The starting design is a nanobody (VHH) of 116 residues, modelled against a largely helical face of a transposase helix-turn-helix domain-containing protein from Cyanophyceae. Computation, not measurement, supplies every structure here and every verdict on whether a swap strengthens, weakens or preserves binding.

Target sequence, possibly one domain of the full protein: MKNPLHYIHKYPHRTKRLLGIDFQQFLQLLEQAELSHTERQAELERQKVRINAKGGGRKPLLSVAEEVCLCLFYLRHYPTFEVLGLQFGVSKTEANDTVHYWLKILRVLLPASLRRTCGIKKQ

Starting nanobody: QLQLVESGGGLVQAGGSMRLSCAASGSLGDAYYGWHRQAPGKQRELVAAIYHRLTYADDSVKGRFTISRDNTKNTVYLQMNSLKVEDTAVYYCARRDADPSYTEYWGQGTQVTVSS

Here is the predicted structure of the unmutated complex.
Amino acid sequence: MKNPLHYIHKYPHRTKRLLGIDFQQFLQLLEQAELSHTERQAELERQKVRINAKGGGRKPLLSVAEEVCLCLFYLRHYPTFEVLGLQFGVSKTEANDTVHYWLKILRVLLPASLRRTCGIKKQ
Amino acid sequence: QLQLVESGGGLVQAGGSMRLSCAASGSLGDAYYGWHRQAPGKQRELVAAIYHRLTYADDSVKGRFTISRDNTKNTVYLQMNSLKVEDTAVYYCARRDADPSYTEYWGQGTQVTVSS
């Protein structure tokens, strides 16, 4: 089964129903999300939260677009993390971590009206 | 009225490369562009898409096909590498405007044939 990101690219007019924002809003959010993700990774590097130098296993399974889609999908439908992981081809733990990571960023990026529409609490 | 004209298709051997072009009659603008393909007897499918610098590629072509745009030439490109016989199809360029009407514009298509 293809994940929801593939579905909204095929049926853009259904994006609001699936994610709580329309397709144009999602694309605009992704542009901001890519920039914020890059900055956050650079900040973690500056704080000496560095890799363990062993290599291996560091490649993310999902793109930024897929992870933001996963987080919005969670907030829209509240599936269990196990079901969420099945939808995106990741483990229950990876799904949970992805939601928590992106909630922090999306809380900053989205205006108040869209935060409420996406189920993100004020503050 | 905006028009999209595809070019660059033709015959290529498996393992080869080809670049498709989609020339717009006006500015590419704030719009979503996609390459779709339709093989004989199959439904049309989205292959790759671009919005400004953001790209999407279907899993079947990820790593082999690259979509790009050149705003100065008002052209969207599909670079196809490591071509397979199953990539044989008519390739269509499409544009979706950002407004709520979701108006779509389609080109005429260009044939890509990959021989073994």
């Amino acid at each position: 089964m293809k994940n929801p990101l593939h579905y909204i690219h095929k049926y853009p007019h259904r994006t609001k129903r699936l994610l709580g924002i329309d397709f144009q809003q999602f694309l605009q959010l992704l542009e901001q999300a890519e920039l914020s993700h890059t900055e956050r990774q650079a900040e973690l590097e500056r704080q000496k939260v560095r890799i363990n130098a062993k290599g291996g296993g560091r490649k993310p399974l999902l793109s930024v677009a897929e992870e933001v889609c996963l987080c919005l999908f969670y907030l829209r439908h509240y599936p269990t993390f196990e079901v969420l992981g099945l939808q995106f081809g990741v483990s229950k733990t990876e799904a949970n971590d992805t939601v928590h990571y992106w909630l922090k960023i999306l809380r900053v990026l989205l205006p108040a009206s869209l935060r409420r529409t996406c189920g993100i609490k004020k503050q | 009225q905006l028009q999209l004209v595809e070019s660059g298709g033709g015959l290529v051997q498996a393992g080869g490369s080809m670049r498709l072009s989609c020339a717009a009659s006006g500015s590419l603008g704030d719009a979503y562009y996609g390459w779709h393909r339709q093989a004989p007897g199959k439904q049309r499918e989205l292959v790759a898409a671009i919005y400004h610098r953001l790209t999407y590629a279907d899993d079947s072509v990820k790593g082999r096909f690259t979509i790009s745009r050149d705003n100065t030439k008002n052209t969207v490109y599909l670079q196809m590498n490591s071509l397979k016989v199953e990539d044989t199809a008519v390739y269509y360029c499409a544009r979706r405007d950002a407004d709520p009407s979701y108006t779509e514009y389609w080109g005429q298509g260009t044939q890509v044939t990959v021989s073994s």

Numbering runs sequentially along each chain, not by an antibody scheme. From CDR1, the binder's Tyr32 meets the target's His9, Phe23 and Leu27, with framework residue Leu46 also against His9. CDR2 spans target residues from Lys2 and His6 to Leu30 and Glu31, while CDR3 rests on the target's Pro12, His13 and Gln24. Each variant carries one swap in the binder and is compared with the parent, the best design up to that point.

What does Tyr56→Ser do? In CDR2, the tyrosine hydrogen-bonds to the target's His6 and lies against both His6 and His9.

Prediction: The variant ranks worse, and the starting design remains the parent. The nanobody can no longer be placed reliably on the target. Serine keeps a hydroxyl but is probably too small to cover the two histidines as a ring does.

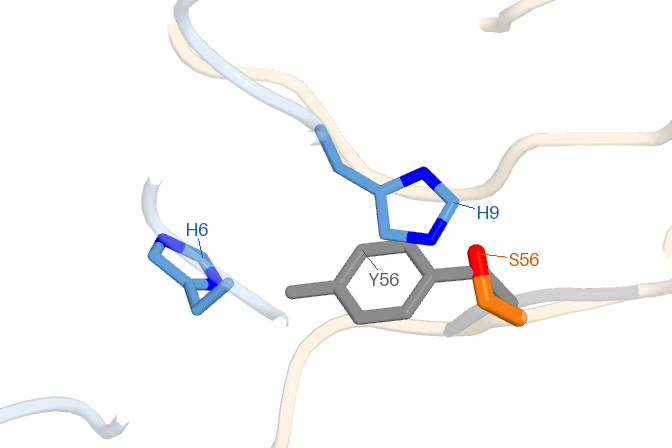
Tyr56→Ser laid onto the parent's pose, with the old side chain in gray, the new one in orange and the target's His6 and His9 in blue. Dashes in these pictures mark polar contacts in a single prediction; the discussion ignores those that don't recur across predictions.

How does His52→Arg fare? This CDR2 histidine rests against Glu31 on a target helix.

Prediction: Predicted binding is improved, and the variant becomes the parent. Arg52 forms a salt bridge with Glu31. A long, positively charged side chain likely suits this acidic partner better than histidine, which is mostly uncharged at neutral pH.

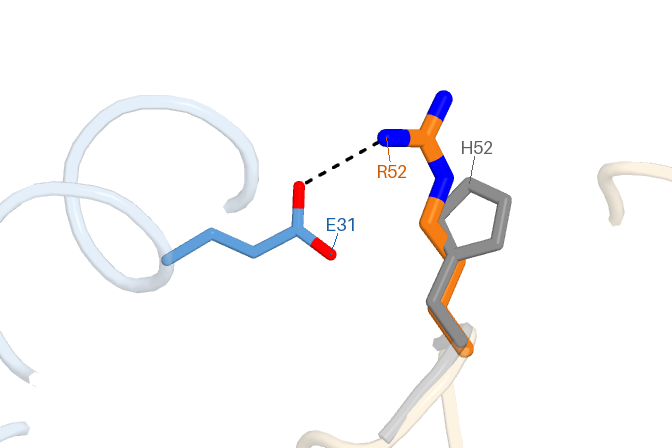
His52→Arg beside the target's Glu31.

What follows from Arg52→Ile? The parent's arginine is paired with the target's Glu31.

Prediction: Predicted binding is sharply reduced, so Arg52 stays. No trustworthy bound arrangement emerges. Isoleucine is short, branched and nonpolar, and presumably has nothing to offer the carboxylate.

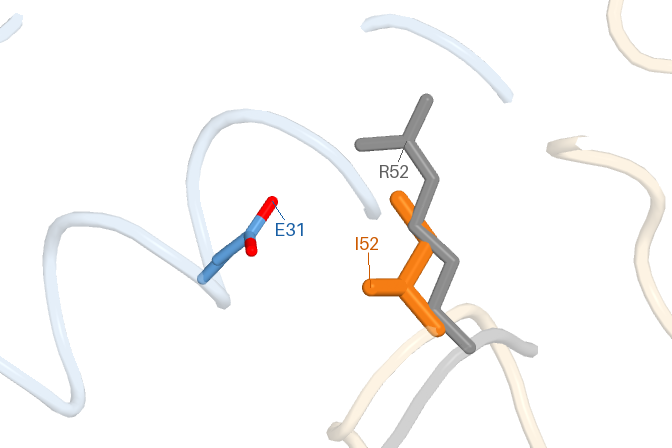
Arg52→Ile, with the target's Glu31.

Does Tyr56→Phe, which removes only a hydroxyl, make a difference? In this parent the tyrosine touches the target's Leu5, His6 and His9 and hydrogen-bonds to His6.

Prediction: This variant ranks far better and is carried forward. Phe56 stays against His6 and His9 without the hydrogen bond. In CDR3, Arg96 gains a hydrogen bond to the backbone of the target's His9, while Tyr102 gains one to the backbone of Gln24 and a contact with Pro12. The ring seems to be the useful part, and shedding the hydroxyl may let the whole nanobody settle more favorably.

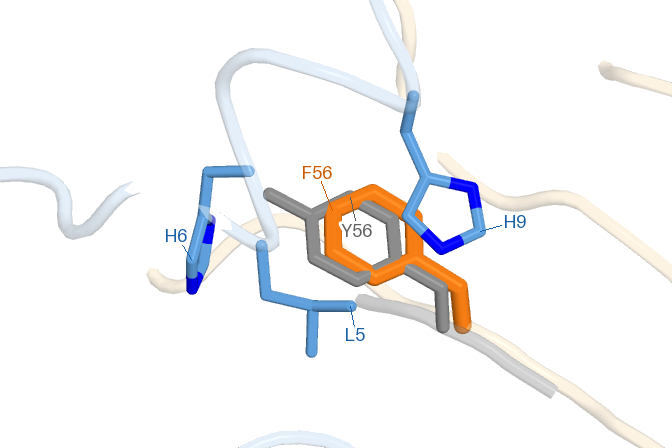
Tyr56→Phe among the target's Leu5, His6 and His9.

What happens with Leu54→Val? The CDR2 leucine lies along a target helix, touching Leu27, Leu30 and Glu31.

Prediction: Predicted binding is reduced, and the parent keeps its leucine. Valine still meets Leu30 and Glu31 but not Leu27, and the binder's Tyr102 loses its hydrogen bond to the target's Gln24 backbone. Either the shorter reach or that distant change could contribute.

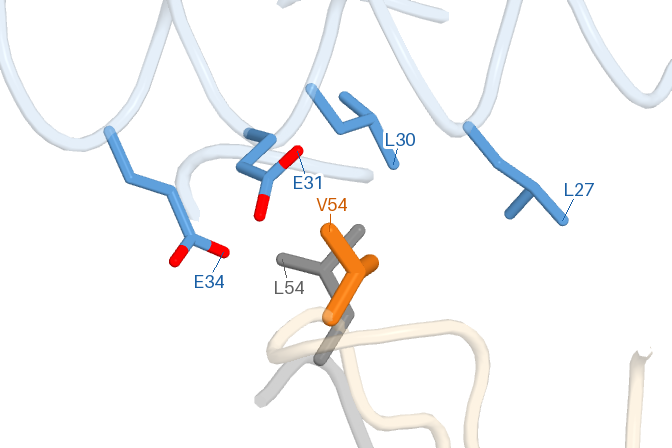
Leu54→Val alongside the target's Leu27, Leu30, Glu31 and Glu34.

How does the design respond to Pro100→Lys? This CDR3 proline only grazes the target's His13.

Prediction: Predicted binding is essentially unchanged, and the swap is not kept. Lysine finds no lasting partner on the target, which suggests a position at the margin of the interface. The bond from the binder's Tyr102 to the target's Gln24 backbone disappears here too, at no evident cost.

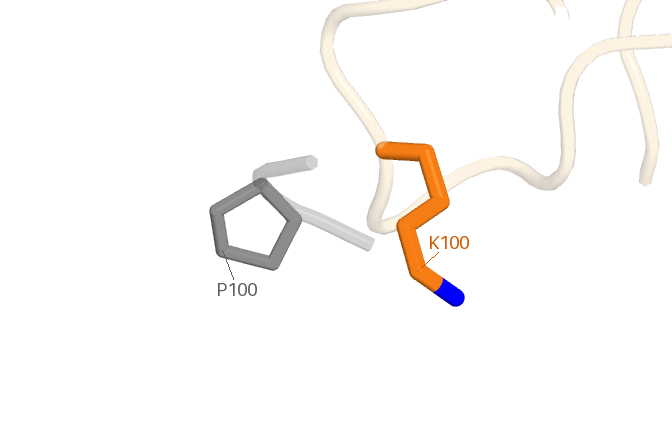
Pro100→Lys, with the parent laid onto the variant's pose and no target residue near enough to draw.

What is the effect of Arg96→Tyr? The CDR3 arginine hydrogen-bonds to the backbone of the target's His9 and leans on Pro12.

Prediction: The variant ranks worse and is set aside. Tyrosine touches Pro12 and Phe23 but lacks the backbone bond. Elsewhere, the binder's Leu54 loses the target's Leu27, and Tyr102 loses both its packing and its backbone hydrogen bond with Phe23. A rigid ring may fail to replace arginine's polar tip while also unsettling other contacts.

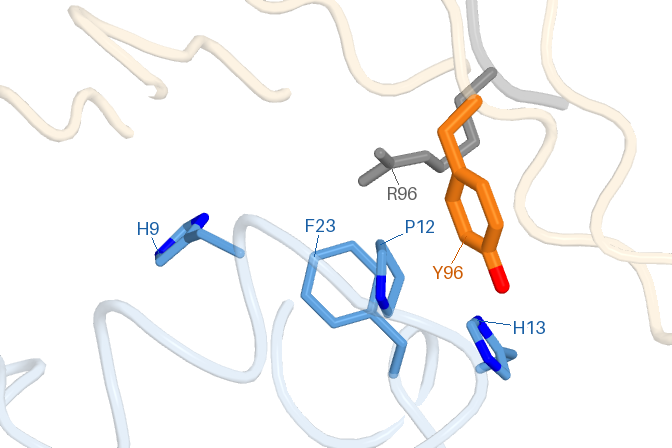
Arg96→Tyr near the target's His9, Pro12, His13 and Phe23.

Where does Asp58→Thr rank? This CDR2 aspartate forms a salt bridge with Lys2, in a loop at the start of the target chain.

Prediction: It ranks far worse than the parent, which retains Asp58. The variant's position on the target is uncertain. Threonine has no charge to pair with the lysine, so the missing salt bridge is the likely cause.

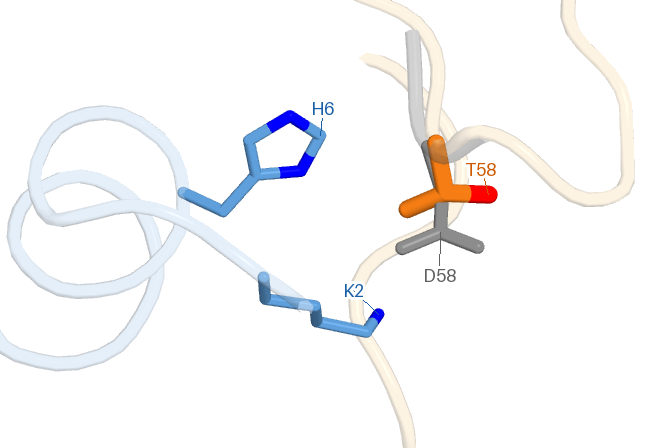
Asp58→Thr laid onto the parent's pose, with the target's Lys2 and His6.

What comes of Ala98→Leu? The small CDR3 alanine contacts the target's Gln24.

Prediction: The swap improves predicted binding and joins Arg52 and Phe56 in the parent. Leucine reaches Phe23 and Leu27 as well as Gln24, although the binder's Tyr51 and Tyr102 give up their hydrogen bonds to Gln24 and its backbone, respectively. A larger side chain plausibly fills space that alanine leaves open.

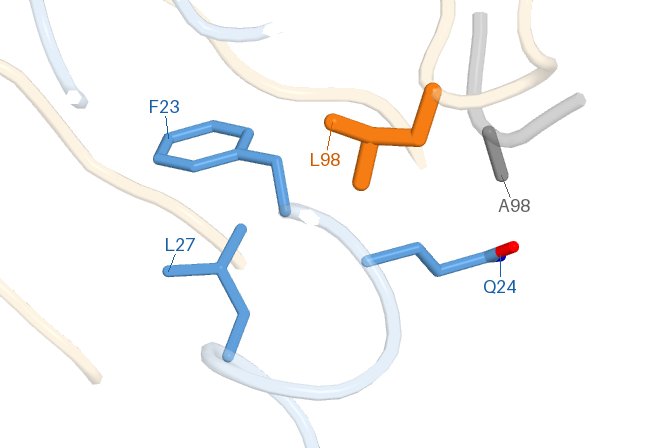
Ala98→Leu facing the target's Phe23, Gln24 and Leu27.

With Leu98 in place, what does the reversal Phe56→Tyr do? The phenylalanine now touches the target's Leu5, His6 and His9.

Prediction: Predicted binding is reduced, so Phe56 is retained. Tyrosine recovers the hydrogen bond to His6 but loses Leu5, and the binder's Tyr102 no longer touches the target's Phe23 or bonds to its backbone. Both directions of this swap favor the plain ring, suggesting that accommodating the hydroxyl costs more than its hydrogen bond returns.

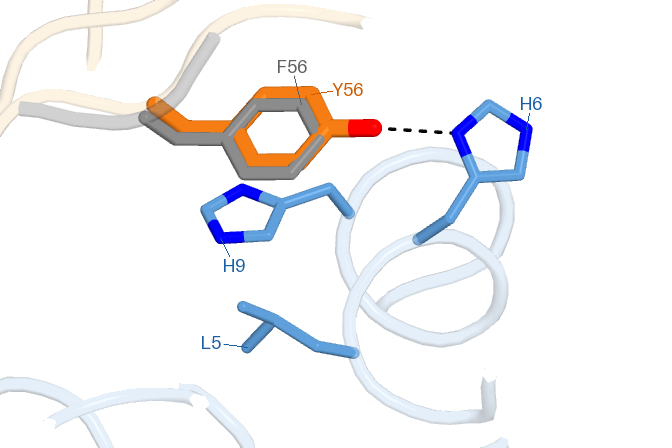
Phe56→Tyr, with the target's Leu5, His6 and His9.

How does Arg96→Lys compare with the parent? The arginine still lies against the target's Pro12 and bonds to the His9 backbone.

Prediction: Lysine ranks worse and is not adopted. It keeps the Pro12 contact but not the hydrogen bond. The binder's Leu98 also loses the target's Leu27, and Tyr102 its bond to the Phe23 backbone. Positive charge alone appears insufficient, and the reach and geometry of arginine's guanidinium group probably matter.

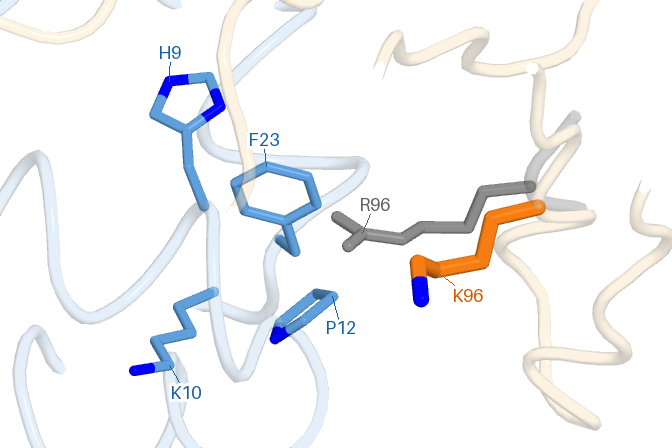
Arg96→Lys near the target's His9, Lys10, Pro12 and Phe23.

What does Leu54→Val do in the parent that carries Leu98? As before, Leu54 contacts the target's Leu27, Leu30 and Glu31.

Prediction: This time the two designs rank about level, and the parent stands. Valine again holds Leu30 and Glu31 without Leu27, and the binder's Tyr102 loses its bond to the target's Phe23 backbone. The contacts do not explain why similar losses matter in one parent and not in the other.

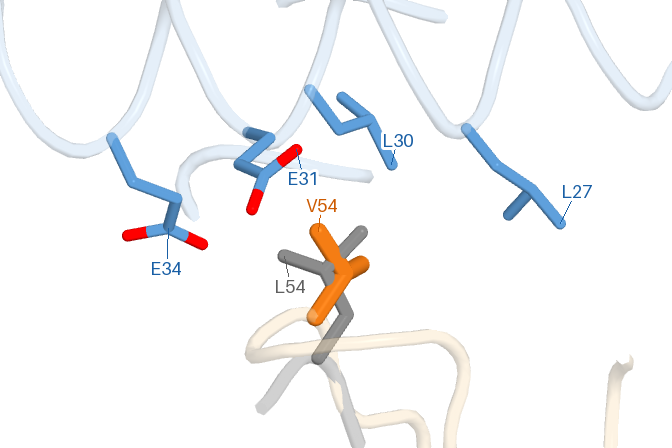
Leu54→Val, with the target's Leu27, Leu30, Glu31 and Glu34.

What results from Tyr102→Gly? This CDR3 tyrosine lies against the target's Pro12, His13 and Phe23 and hydrogen-bonds to the Phe23 backbone.

Prediction: With glycine, predicted binding is reduced, and Tyr102 stays. The position makes no persistent contact, and the binder's Arg96 loses its bond to the target's His9 backbone. Removing the ring takes away packing surface, and glycine's flexibility may also loosen the loop.

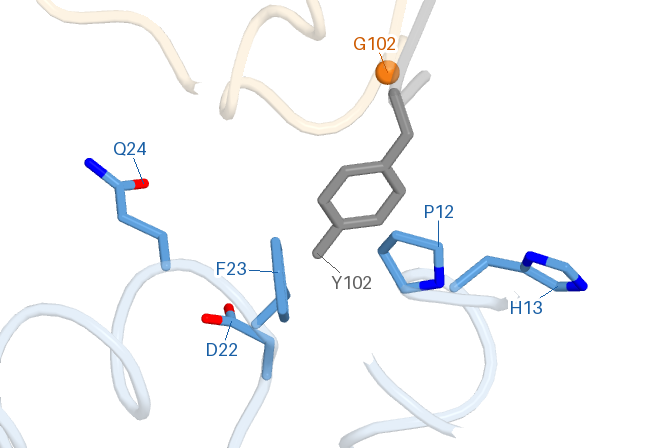
Tyr102→Gly among the target's Pro12, His13, Asp22, Phe23 and Gln24.

How does Leu98→Gln turn out? The leucine touches the target's Phe23, Gln24 and Leu27.

Prediction: Predicted binding is about unchanged, and the parent keeps Leu98. Glutamine contacts only Gln24, so leucine's hydrophobic contacts seem dispensable. Size may matter more than polarity here, though the contacts alone do not show why glutamine matches leucine when alanine does not.

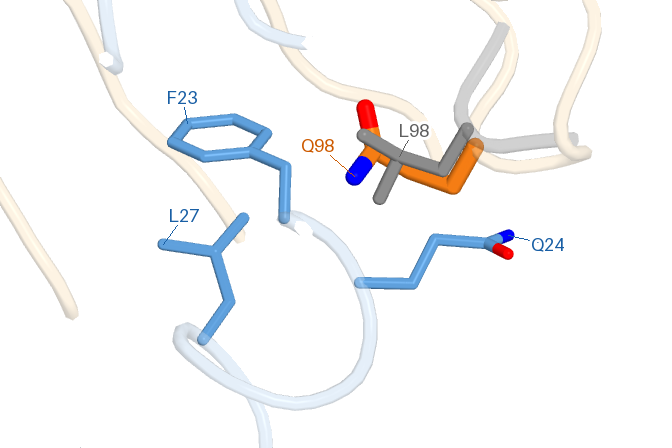
Leu98→Gln facing the target's Phe23, Gln24 and Leu27.

What about Arg52→Gln? A neutral, polar side chain replaces the arginine that forms a salt bridge with the target's Glu31.

Prediction: The variant ranks far worse, leaving the parent as it is. Glutamine touches Glu31 without pairing charges, and the binder's Asp59 no longer sits close to the like-charged Glu66 of the target. Since histidine, isoleucine and glutamine all trail arginine, positive charge is probably what this position needs.

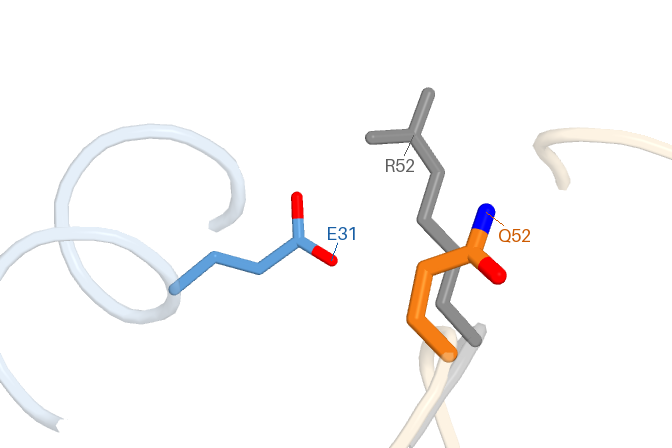
Arg52→Gln beside the target's Glu31.

What does Tyr51→Leu bring? In the parent, this CDR2 tyrosine rests on the target's Leu27.

Prediction: Predicted binding is greatly reduced, and Tyr51 is kept. Modelling gives no dependable placement for the variant. The Leu27 contact hardly explains so large an effect, but the broad aromatic ring may also help shape the binding surface.

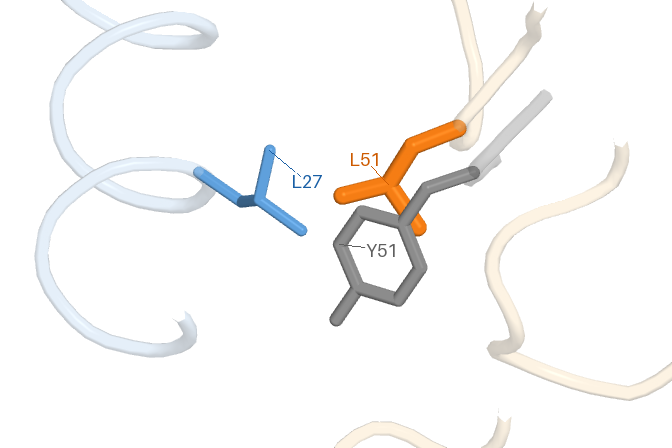
Tyr51→Leu next to the target's Leu27.

How does Arg96→Asp fare? It reverses the charge of the residue that touches the target's Pro12 and bonds to the His9 backbone.

Prediction: Aspartate ranks worse, so arginine remains. The new side chain only brushes Pro12. The binder's Tyr32 picks up a bond to the target's His9 backbone, while Leu98 loses contact with Leu27. Tyrosine, lysine and aspartate all lack arginine's backbone hydrogen bond, which points to it as the likely common factor.

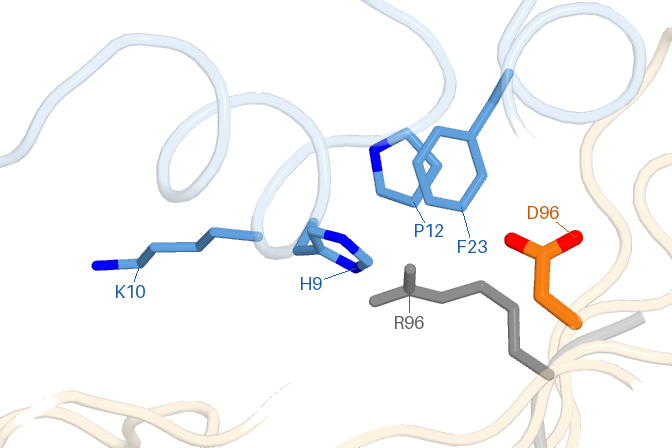
Arg96→Asp near the target's His9, Lys10, Pro12 and Phe23.

What is the outcome of Tyr32→Phe? The CDR1 tyrosine hydrogen-bonds to the target's His9 and sits against His9 and Phe23.

Prediction: Predicted binding is reduced by a wide margin, and the swap is dropped. Phenylalanine touches Phe23 and Leu27 but leaves His9, and the binder's Leu54 trades the target's Glu31 for Glu34. Unlike the hydroxyl at position 56, this one appears to help hold the nanobody in a favorable position.

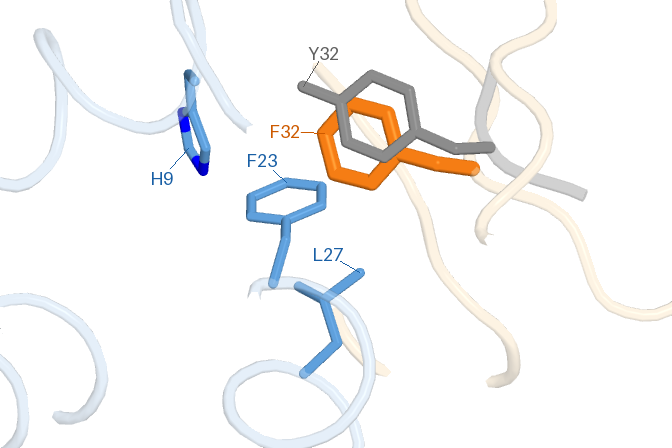
Tyr32→Phe among the target's His9, Phe23 and Leu27.

Where does Tyr32→Leu rank? An aliphatic side chain replaces the same tyrosine, which bonds to the target's His9 and touches His9 and Phe23.

Prediction: It ranks worse, and Tyr32 stays. Leucine retains only Phe23, and the binder's Arg96 loses its bond to the His9 backbone. Losing His9 probably hurts both variants at this position, though the contacts leave unclear why leucine costs less than phenylalanine.

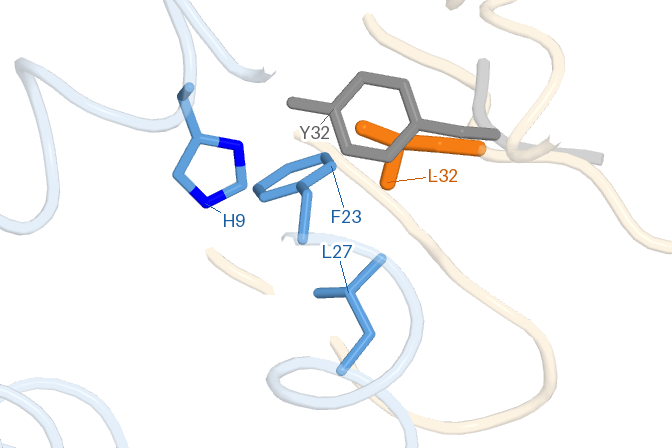
Tyr32→Leu, with the target's His9, Phe23 and Leu27.

The best design overall carries His52→Arg/Tyr56→Phe/Ala98→Leu. It ranks far better than the start, and its interface is predicted with confidence.

Its sequence: QLQLVESGGGLVQAGGSMRLSCAASGSLGDAYYGWHRQAPGKQRELVAAIYRRLTFADDSVKGRFTISRDNTKNTVYLQMNSLKVEDTAVYYCARRDLDPSYTEYWGQGTQVTVSS

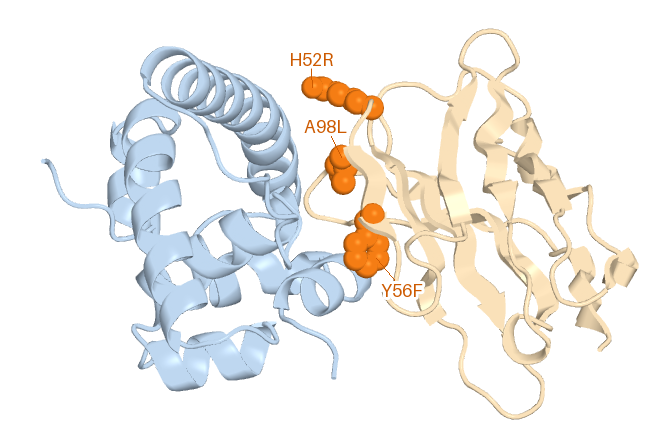
The whole final complex, with the target in pale blue, the binder in pale orange and the side chains from His52→Arg/Tyr56→Phe/Ala98→Leu as orange spheres.

Against this target, the predictions favor a binder that combines charge pairs with aromatic packing. In CDR2, that means a positive Arg52 for the target's Glu31, a negative Asp58 for Lys2, Tyr51 against Leu27, and a hydroxyl-free Phe56 over Leu5, His6 and His9. The target's His9 is best served by hydrogen bonds from the binder's Tyr32 and, at its backbone, from Arg96, while Tyr102 covers the target's Pro12, His13 and Phe23.

There is more latitude at binder position 98, where leucine and glutamine rank alike, and at 100, which tolerates lysine. Leucine is the safer choice at 54. The predictions disfavor neutral residues at 52 or 58, replacing Arg96 even with lysine, removing the rings at 51, 56 or 102, and losing the hydroxyl of Tyr32.